Designing a nanobody against a Legionella killer protein

The target is the prophage maintenance system killer protein from Legionella, possibly just one domain of it. The binding site is a largely helical surface with loops at its edges, and the binder is a nanobody of 115 residues.

The target sequence is MSDIEFLSAEQVCDIQKVTLSMAPSSNIGLIEGAVNRIINEYLYNGTSDIFELAALYLIAIAKAHAFPDANKRTAYQAALMFLDLNGIFISESDSLIEITVKAAKGTTNIQEIVKVLKHNTEQMD

The starting nanobody is QVQLVESGGALVQPGGSLRLSCAASGFTGPILLVRWYRQAPGKEREWVAGMLVRGGITSYEDSVKGRFTISRDDARNTVYLQMNSLKPEDTAVYYCNVWSRDGYWGQGTQVTVSS

Predicted starting complex, target first:
Amino acid sequence: MSDIEFLSAEQVCDIQKVTLSMAPSSNIGLIEGAVNRIINEYLYNGTSDIFELAALYLIAIAKAHAFPDANKRTAYQAALMFLDLNGIFISESDSLIEITVKAAKGTTNIQEIVKVLKHNTEQMD
Amino acid sequence: QVQLVESGGALVQPGGSLRLSCAASGFTGPILLVRWYRQAPGKEREWVAGMLVRGGITSYEDSVKGRFTISRDDARNTVYLQMNSLKPEDTAVYYCNVWSRDGYWGQGTQVTVSS
Repeated sequence: MSDIEFLSAEQVCDIQKVTLSMAPSSNIGLIEGAVNRIINEYLYNGTSDIFELAALYLIAIAKAHAFPDANKRTAYQAALMFLDLNGIFISESDSLIEITVKAAKGTTNIQEIVKVLKHNTEQMD
Repeated sequence: QVQLVESGGALVQPGGSLRLSCAASGFTGPILLVRWYRQAPGKEREWVAGMLVRGGITSYEDSVKGRFTISRDDARNTVYLQMNSLKPEDTAVYYCNVWSRDGYWGQGTQVTVSS
């Protein structure tokens, strides 16, 4: 069985550097905590659906507050890059932007995010 | 085996232009992030420019903004750095960095800006 390709905390920070070139110092410890929780969901809680794992990246980074003004943009890109690394390409859309805003506010859940991600994949097929 | 081969470094006069190339081969996954760094003698390696391949988002270090342009040719798996209005302080070894599953570095190409 193929291993899932995860984004590391360093890779998330590298994404942030490009999305906001004058970003404040990242608290890498908070990002490491977030990434480790996602990997633990895969390893210990049976979360192996690639779209659920992408949703976990989106939620975790959007809420992490490690990147004050770039959290939503970085979260959005991290989720899409995680999918791309694992063979799934999704175009940008208003629904993806909207669900990322909801994730940052804590007004959505994994299943709603997965539905939006899958919808955007189906439109490309 | 992953390979990154930089080329295009040369000796040029101030105000001149150069185009650096970084040919990438042997990747088994998507290329996600491409970056250029440089290192002058006695200094730490510093970030110059970056591109999120997805969406074409680019960013530049302040001292090169407006003078340098990062770009990519998907068909050839080649990353470029167009350097215009070169200054003596741009003298450095320039390194290509490409991220897919892991990060990879090229061997560097020397750029010298001198009269």

The site's helices carry target Q11, D14, I15, K17, V18, T19, R73, Q77, M81, D84 and L85, and its loops carry E5, L7, S21, M22, F89 and E92. Numbering runs sequentially along each chain, not by an antibody scheme. All structures and binding effects here are computed, not measured. Every mutation is in the binder, and each variant is made from and compared with the working design, the best so far.

What is the expected effect of S59Q+S100L? S59 in CDR2 rests against target V18, and S100 in CDR3 only grazes target Q11 and L85. The pair is expected to diminish binding. The variant has no reliable pose, and although either larger side chain might crowd the interface, their effects cannot be separated.

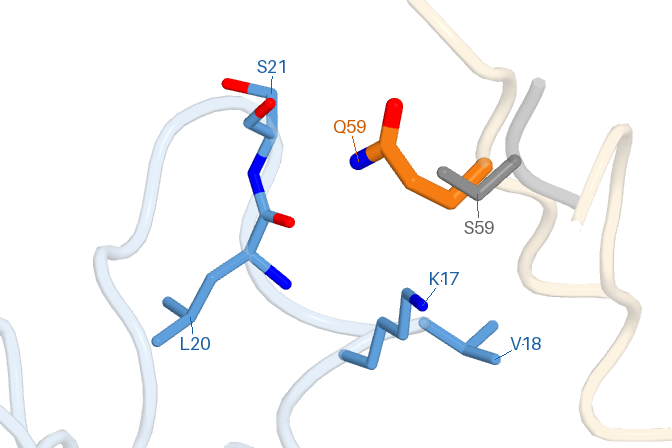
S59Q near target K17, V18 and S21, with the old side chain in gray, the new one in orange and target residues in blue. The close-ups each come from a single predicted structure, whose polar contacts are dashed; the text counts only contacts that most of the models share.

Does R54K make a weaker binder? R54 in CDR2 lies against target L80 and F89, forms a salt bridge with D84 and hydrogen-bonds to the backbone of I90. Yes, it is predicted to be weaker, and its position on the target becomes uncertain. Lysine keeps the charge, so arginine's flat, multi-donor guanidinium group probably matters too.

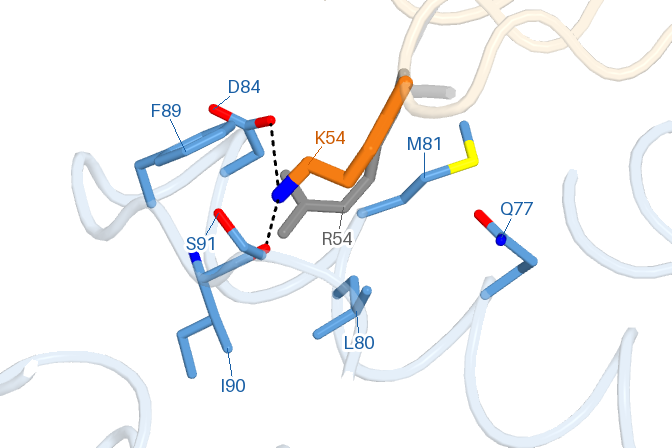
R54K beside target L80, D84, F89 and I90.

What does S59K+R101H do to the strength of the complex? S59 touches target V18, while R101 in CDR3 forms a salt bridge with target E5. The pair weakens the modelled complex, and no dependable pose emerges. Lysine may be too long for position 59, or the shorter, mostly neutral histidine may serve poorly at 101.

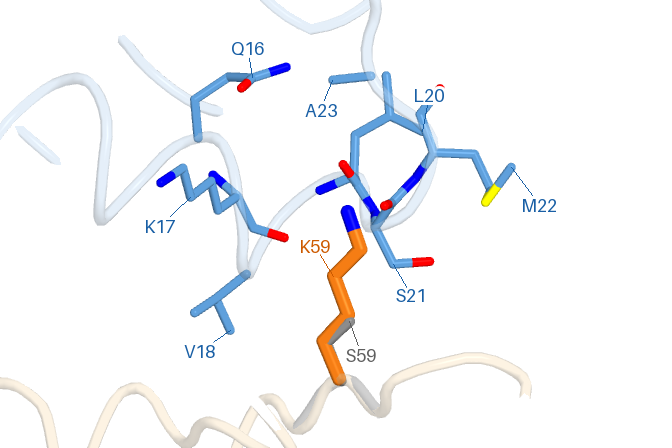
S59K, laid onto the earlier design's pose, near target K17, V18 and S21.

Does I57V+S59R strengthen or weaken the complex? Both original CDR2 residues lean on target V18. The prediction is that it weakens the complex greatly, leaving the binder without a convincing placement. A longer side chain at 59 is again a suspect, though again it has not changed alone.

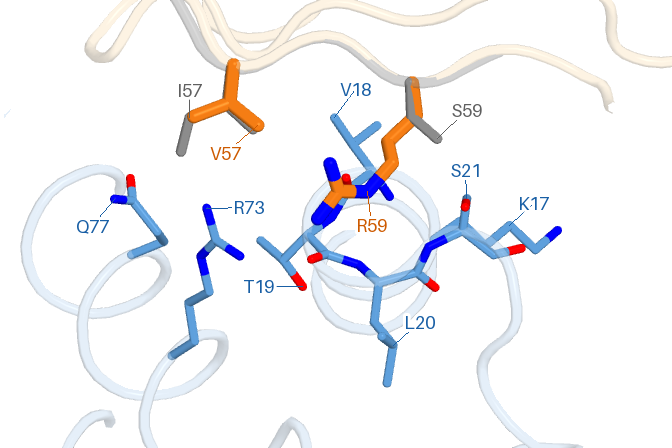
I57V+S59R, laid onto the earlier design's pose, near target V18, T19 and Q77.

Does R54M leave affinity intact? It replaces the arginine that pairs with target D84 and reaches L80, F89 and I90. No, predicted affinity drops sharply, and the pose is unresolved. Methionine is long and flexible but cannot form a salt bridge or donate a side-chain hydrogen bond, which suggests that packing alone is insufficient here.

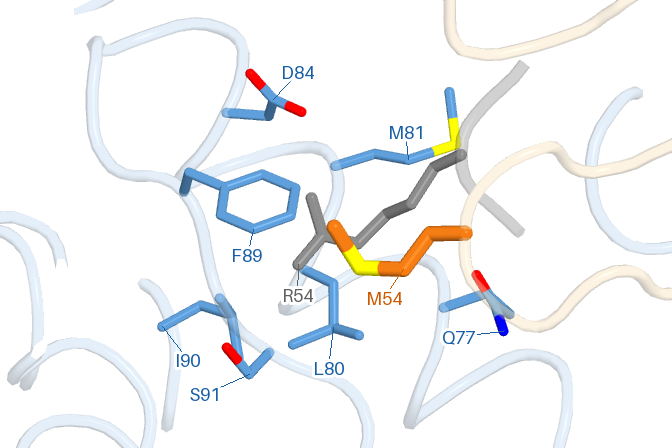
R54M beside target L80, D84, F89 and I90.

If G29F+S59G were built, would it beat the working design? G29 in CDR1 has no steady target contact, and S59 sits on target V18. Most likely yes, by the prediction, and both mutations are carried forward. F29 now lies against target E5 and L85, G59 just brushes V18 and S21, and binder W99 loses touch with target I15. The ring plausibly adds buried surface while glycine makes room, but this variant cannot divide the credit.

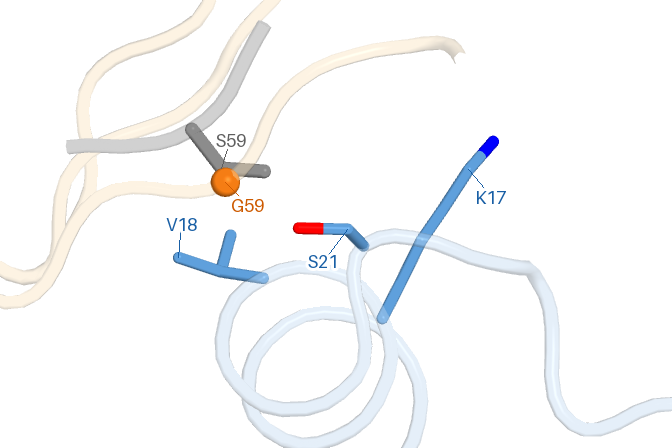
S59G near target K17, V18 and S21.

What effect should we expect from L32N+L52F? L32 in CDR1 covers target M81, D84 and L85, and L52 in CDR2 nestles among target I15, V18, Q77 and M81. Binding is expected to diminish greatly, with no trustworthy pose. Asparagine brings a polar group to a mostly greasy patch, and phenylalanine may overfill leucine's space; either could be responsible.

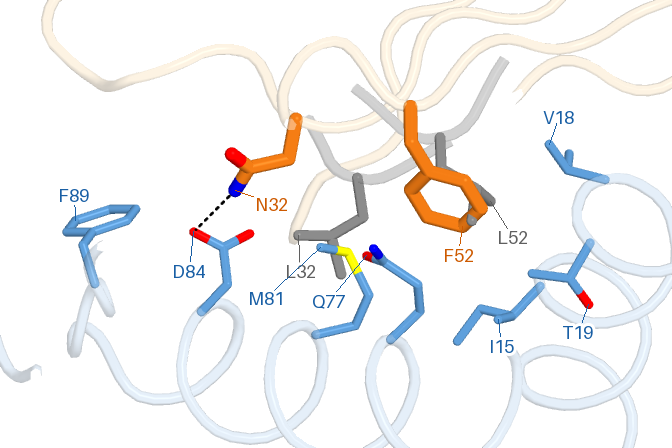
L32N+L52F among target I15, V18, Q77, M81 and D84.

Is the binder weaker with I57P? In the working design, I57 rests on target Q77. It is predicted to be about equivalent, so isoleucine stays. Proline only skims target V18 and Q77, suggesting that close packing at 57 contributes little.

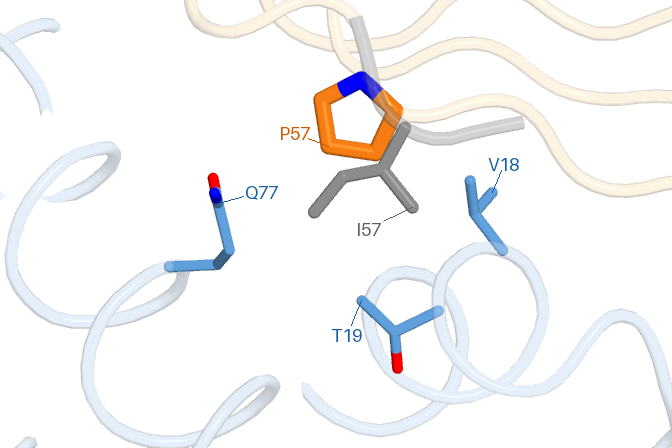
I57P near target V18, T19 and Q77.

What does S100R+R101I do to the complex? S100 grazes target Q11 and L85, while R101 lies against target E5 and forms a salt bridge with it. The pair is predicted to weaken it. R100 takes over the salt bridge, I101 finds no steady partner, and binder W99 gains target L85. However, binder F29 loses target E5 and L85, and binder P30 loses target D84. Moving the charge may come at the expense of CDR1 packing.

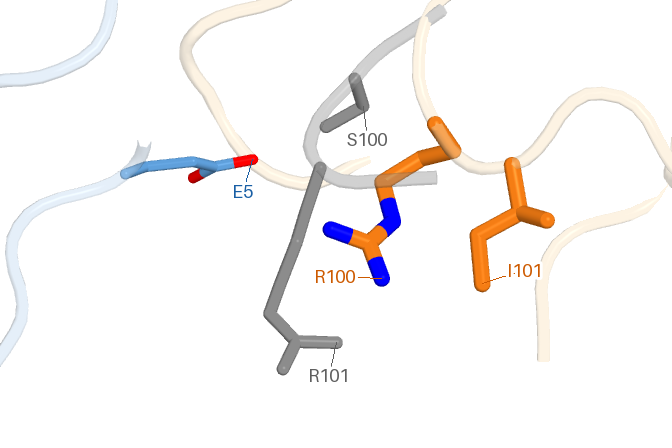
S100R+R101I near target E5, with the old binder laid onto the new pose.

Would L32I+L33F strengthen or weaken the complex? L32 covers target M81, D84 and L85, and its CDR1 neighbor L33 touches target D14. In the model it weakens the complex greatly, and no pose can be trusted. Both positions stay hydrophobic, so shape is the likelier problem, whether isoleucine's earlier branch or phenylalanine's bulk.

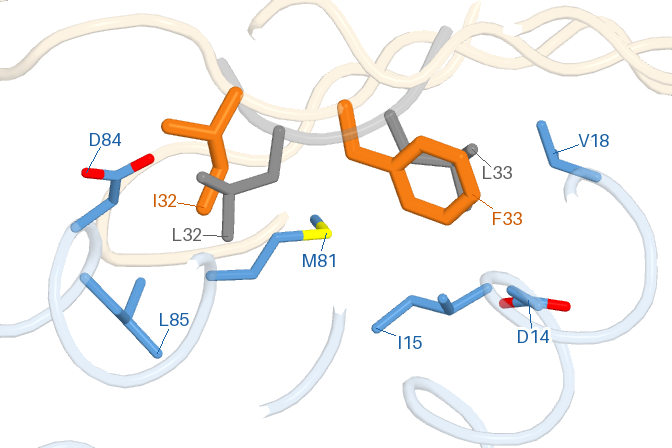
L32I+L33F near target D14, M81, D84 and L85.

Is affinity unchanged by G55S? G55 in CDR2 makes only a glancing contact with target E92. No, predicted affinity increases, and S55 joins the working design. Serine lightly touches target Q77 and E92, and binder W47, in the framework, gains contact with target V18. Such light contacts hardly explain the gain; serine may steady the loop.

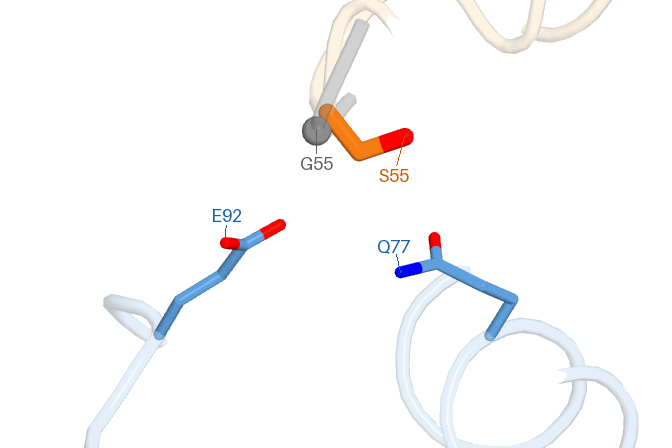
G55S near target Q77 and E92.

Would L33F alone outdo the working design? The leucine it replaces lies against target D14. Probably not; it is predicted to fall short. Phenylalanine reaches target I15 and V18 as well as D14, so more contact need not be better. One possible reason is that the ring covers a charged carboxylate without offering it a hydrogen bond.

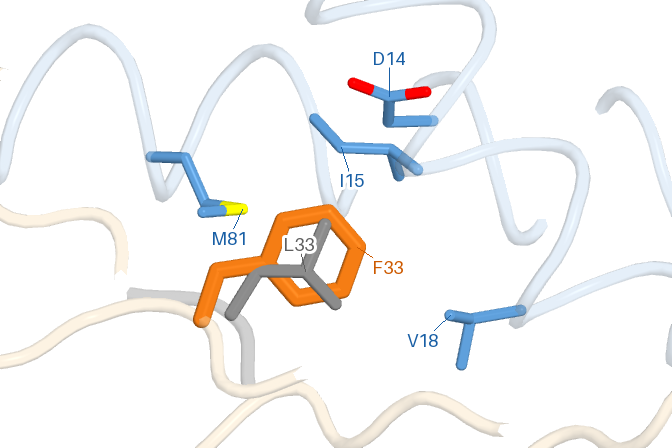
L33F beside target D14, I15 and V18.

What is the likely effect of L52R+S55G? L52 sits among target I15, V18 and Q77, and S55 brushes target Q77 and E92. Binding is expected to fall steeply, and the binder has no settled placement. Glycine at 55 undoes an earlier gain, but it was compatible with a pose before, so a long, charged arginine in the largely hydrophobic space at 52 is probably the greater problem.

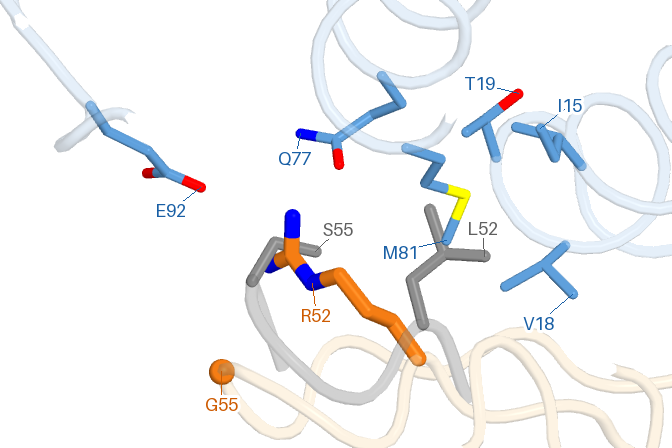
L52R+S55G, laid onto the earlier design's pose, near target I15, V18, Q77 and E92.

Does L33Y+R101K make a weaker binder? L33 touches target D14, while R101 lies against target E5 and L85 and forms a salt bridge with E5. It is predicted to be stronger, in fact, and both mutations are kept. Y33 hydrogen-bonds to target D14 and packs against D14 and M81, while K101 retains only L85. Binder S55 gains a hydrogen bond to target Q77, and W99 gains target L85. Binder R35 stops packing against target D14, and binder E61 leaves target M22. The contrast with phenylalanine suggests that tyrosine's hydroxyl helps, though lysine's share is unknown.

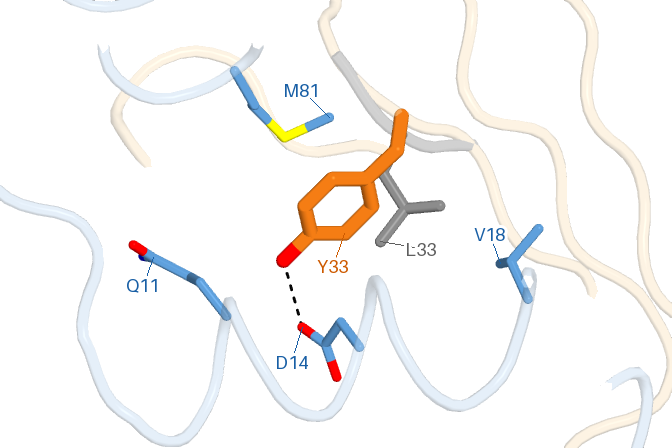
L33Y beside target Q11, D14, V18 and M81.

What does L52I do to the strength of the complex? L52 contacts target I15, V18 and Q77. The mutation is predicted to weaken it. Isoleucine keeps V18 and Q77 but misses I15, and new packing of binder R35 on target D14 and binder I57 on target V18 does not compensate. Leucine, branching farther from the backbone, seems to fit this space better.

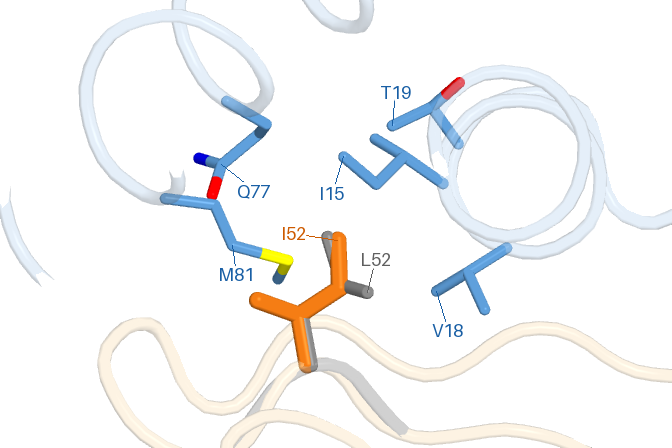
L52I among target I15, V18 and Q77.

Does I57G+W99V strengthen or weaken the complex? I57 rests on target Q77, and W99 in CDR3 spreads across target L7, Q11, M81 and L85. It weakens the modelled complex, and the pose shifts. G57 merely skims target T19, and V99 target Q11. Binder F29, P30 and Y33 gain target E5, D84 and V18, respectively, while binder Y33, W47 and L52 lose target M81, K17 and Q77. Since 57 tolerated proline, the missing tryptophan is the likelier cause.

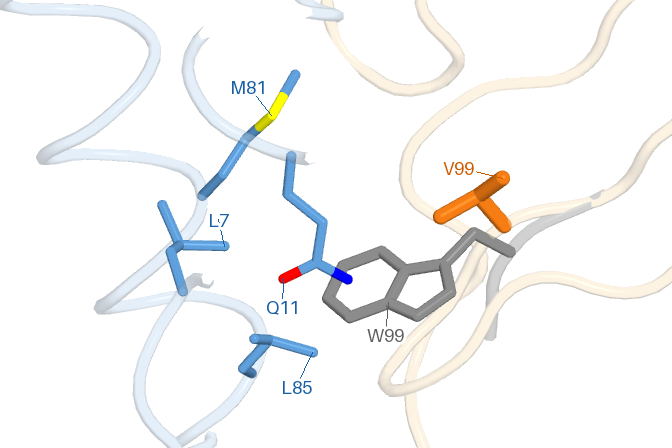
W99V near target L7, Q11, M81 and L85.

Does affinity survive F29V intact? F29 lies against target L85. No, predicted affinity drops sharply. Valine makes no steady target contact, apparently being too short to reach. This single mutation supports the idea that the ring contributed to the earlier gain from G29F+S59G.

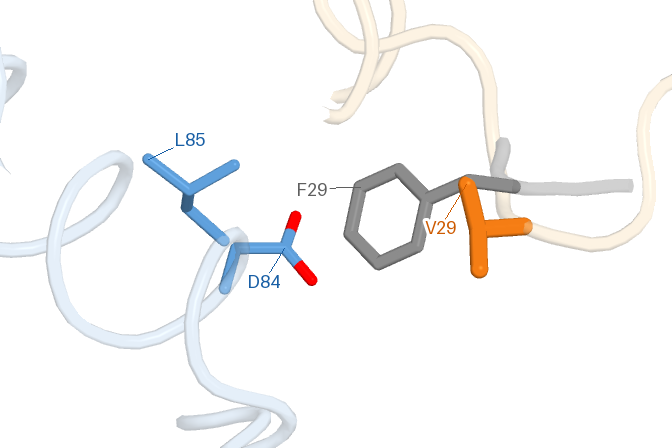
F29V near target D84 and L85.

Would an R54L variant beat the working design? R54 now packs against target D84 and F89 and keeps its salt bridge with D84. Probably not; it is predicted to fall far short, with no credible pose. Like methionine, leucine offers the aspartate no charged partner, and both cost more than lysine did, consistent with charge mattering here.

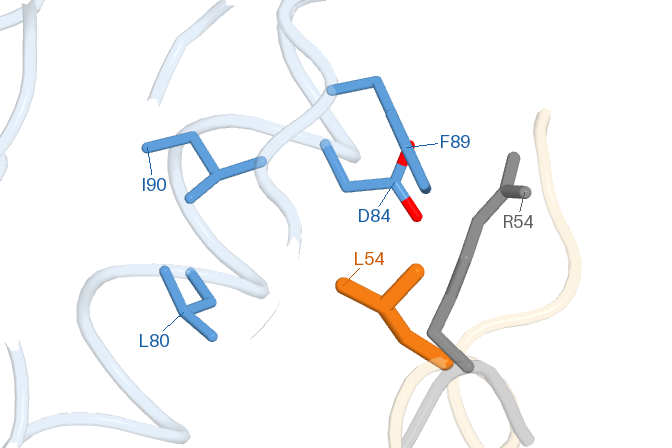
R54L beside target L80, D84, F89 and I90.

What is the expected effect of W99G? The tryptophan covers target L7, Q11, M81 and L85. It is expected to diminish binding. Glycine makes no steady contact, and binder S55 loses its hydrogen bond to target Q77. Binder P30, R35 and L52 gain packing on target D84, D14 and M81, respectively, but this apparently cannot replace the broad indole ring.

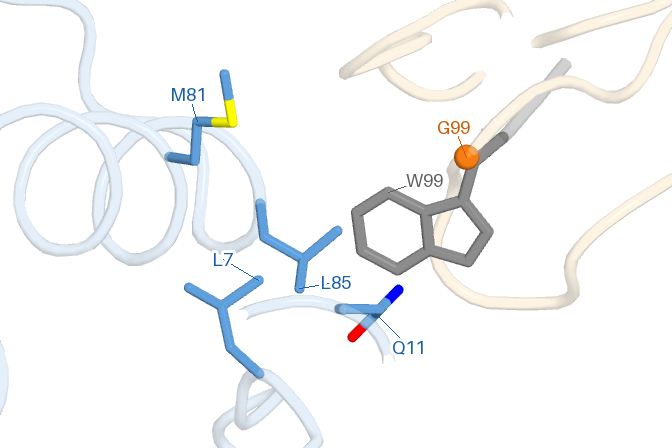
W99G near target L7, Q11, M81 and L85.

The best design overall carries G29F+L33Y+G55S+S59G+R101K. It is predicted to bind far better than the start, with moderate confidence in its modelled interface.

Its sequence is QVQLVESGGALVQPGGSLRLSCAASGFTFPILYVRWYRQAPGKEREWVAGMLVRSGITGYEDSVKGRFTISRDDARNTVYLQMNSLKPEDTAVYYCNVWSKDGYWGQGTQVTVSS

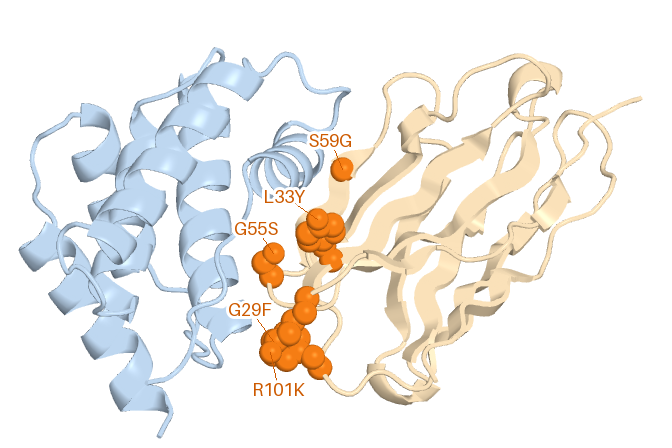
The whole final complex, with the target in pale blue, the binder in pale orange and side chains that differ from the start as orange spheres.

The predictions favor a binder that covers the target's hydrophobic patches with well-fitted side chains. Around target M81 and L85, that means large aromatics at binder 29 and 99 and probably leucine at 32. Against target I15 and V18, it means leucine at 52, supported by framework W47 on V18 and K17.

They also favor polar partners for the target's polar groups: arginine at binder 54 for D84, tyrosine at 33 alongside R35 for D14, and serine at 55 for Q77. A salt bridge to target E5 appears dispensable, since the best design has lysine at 101 and lacks it. Position 57 tolerates proline as well as isoleucine.

The predictions disfavor replacing R54, even with lysine, shrinking F29 or W99, reshaping L52, and putting a ring without a hydroxyl at 33. Long side chains at 59 and larger ones at 100 also look unpromising, though these were tried only alongside other mutations.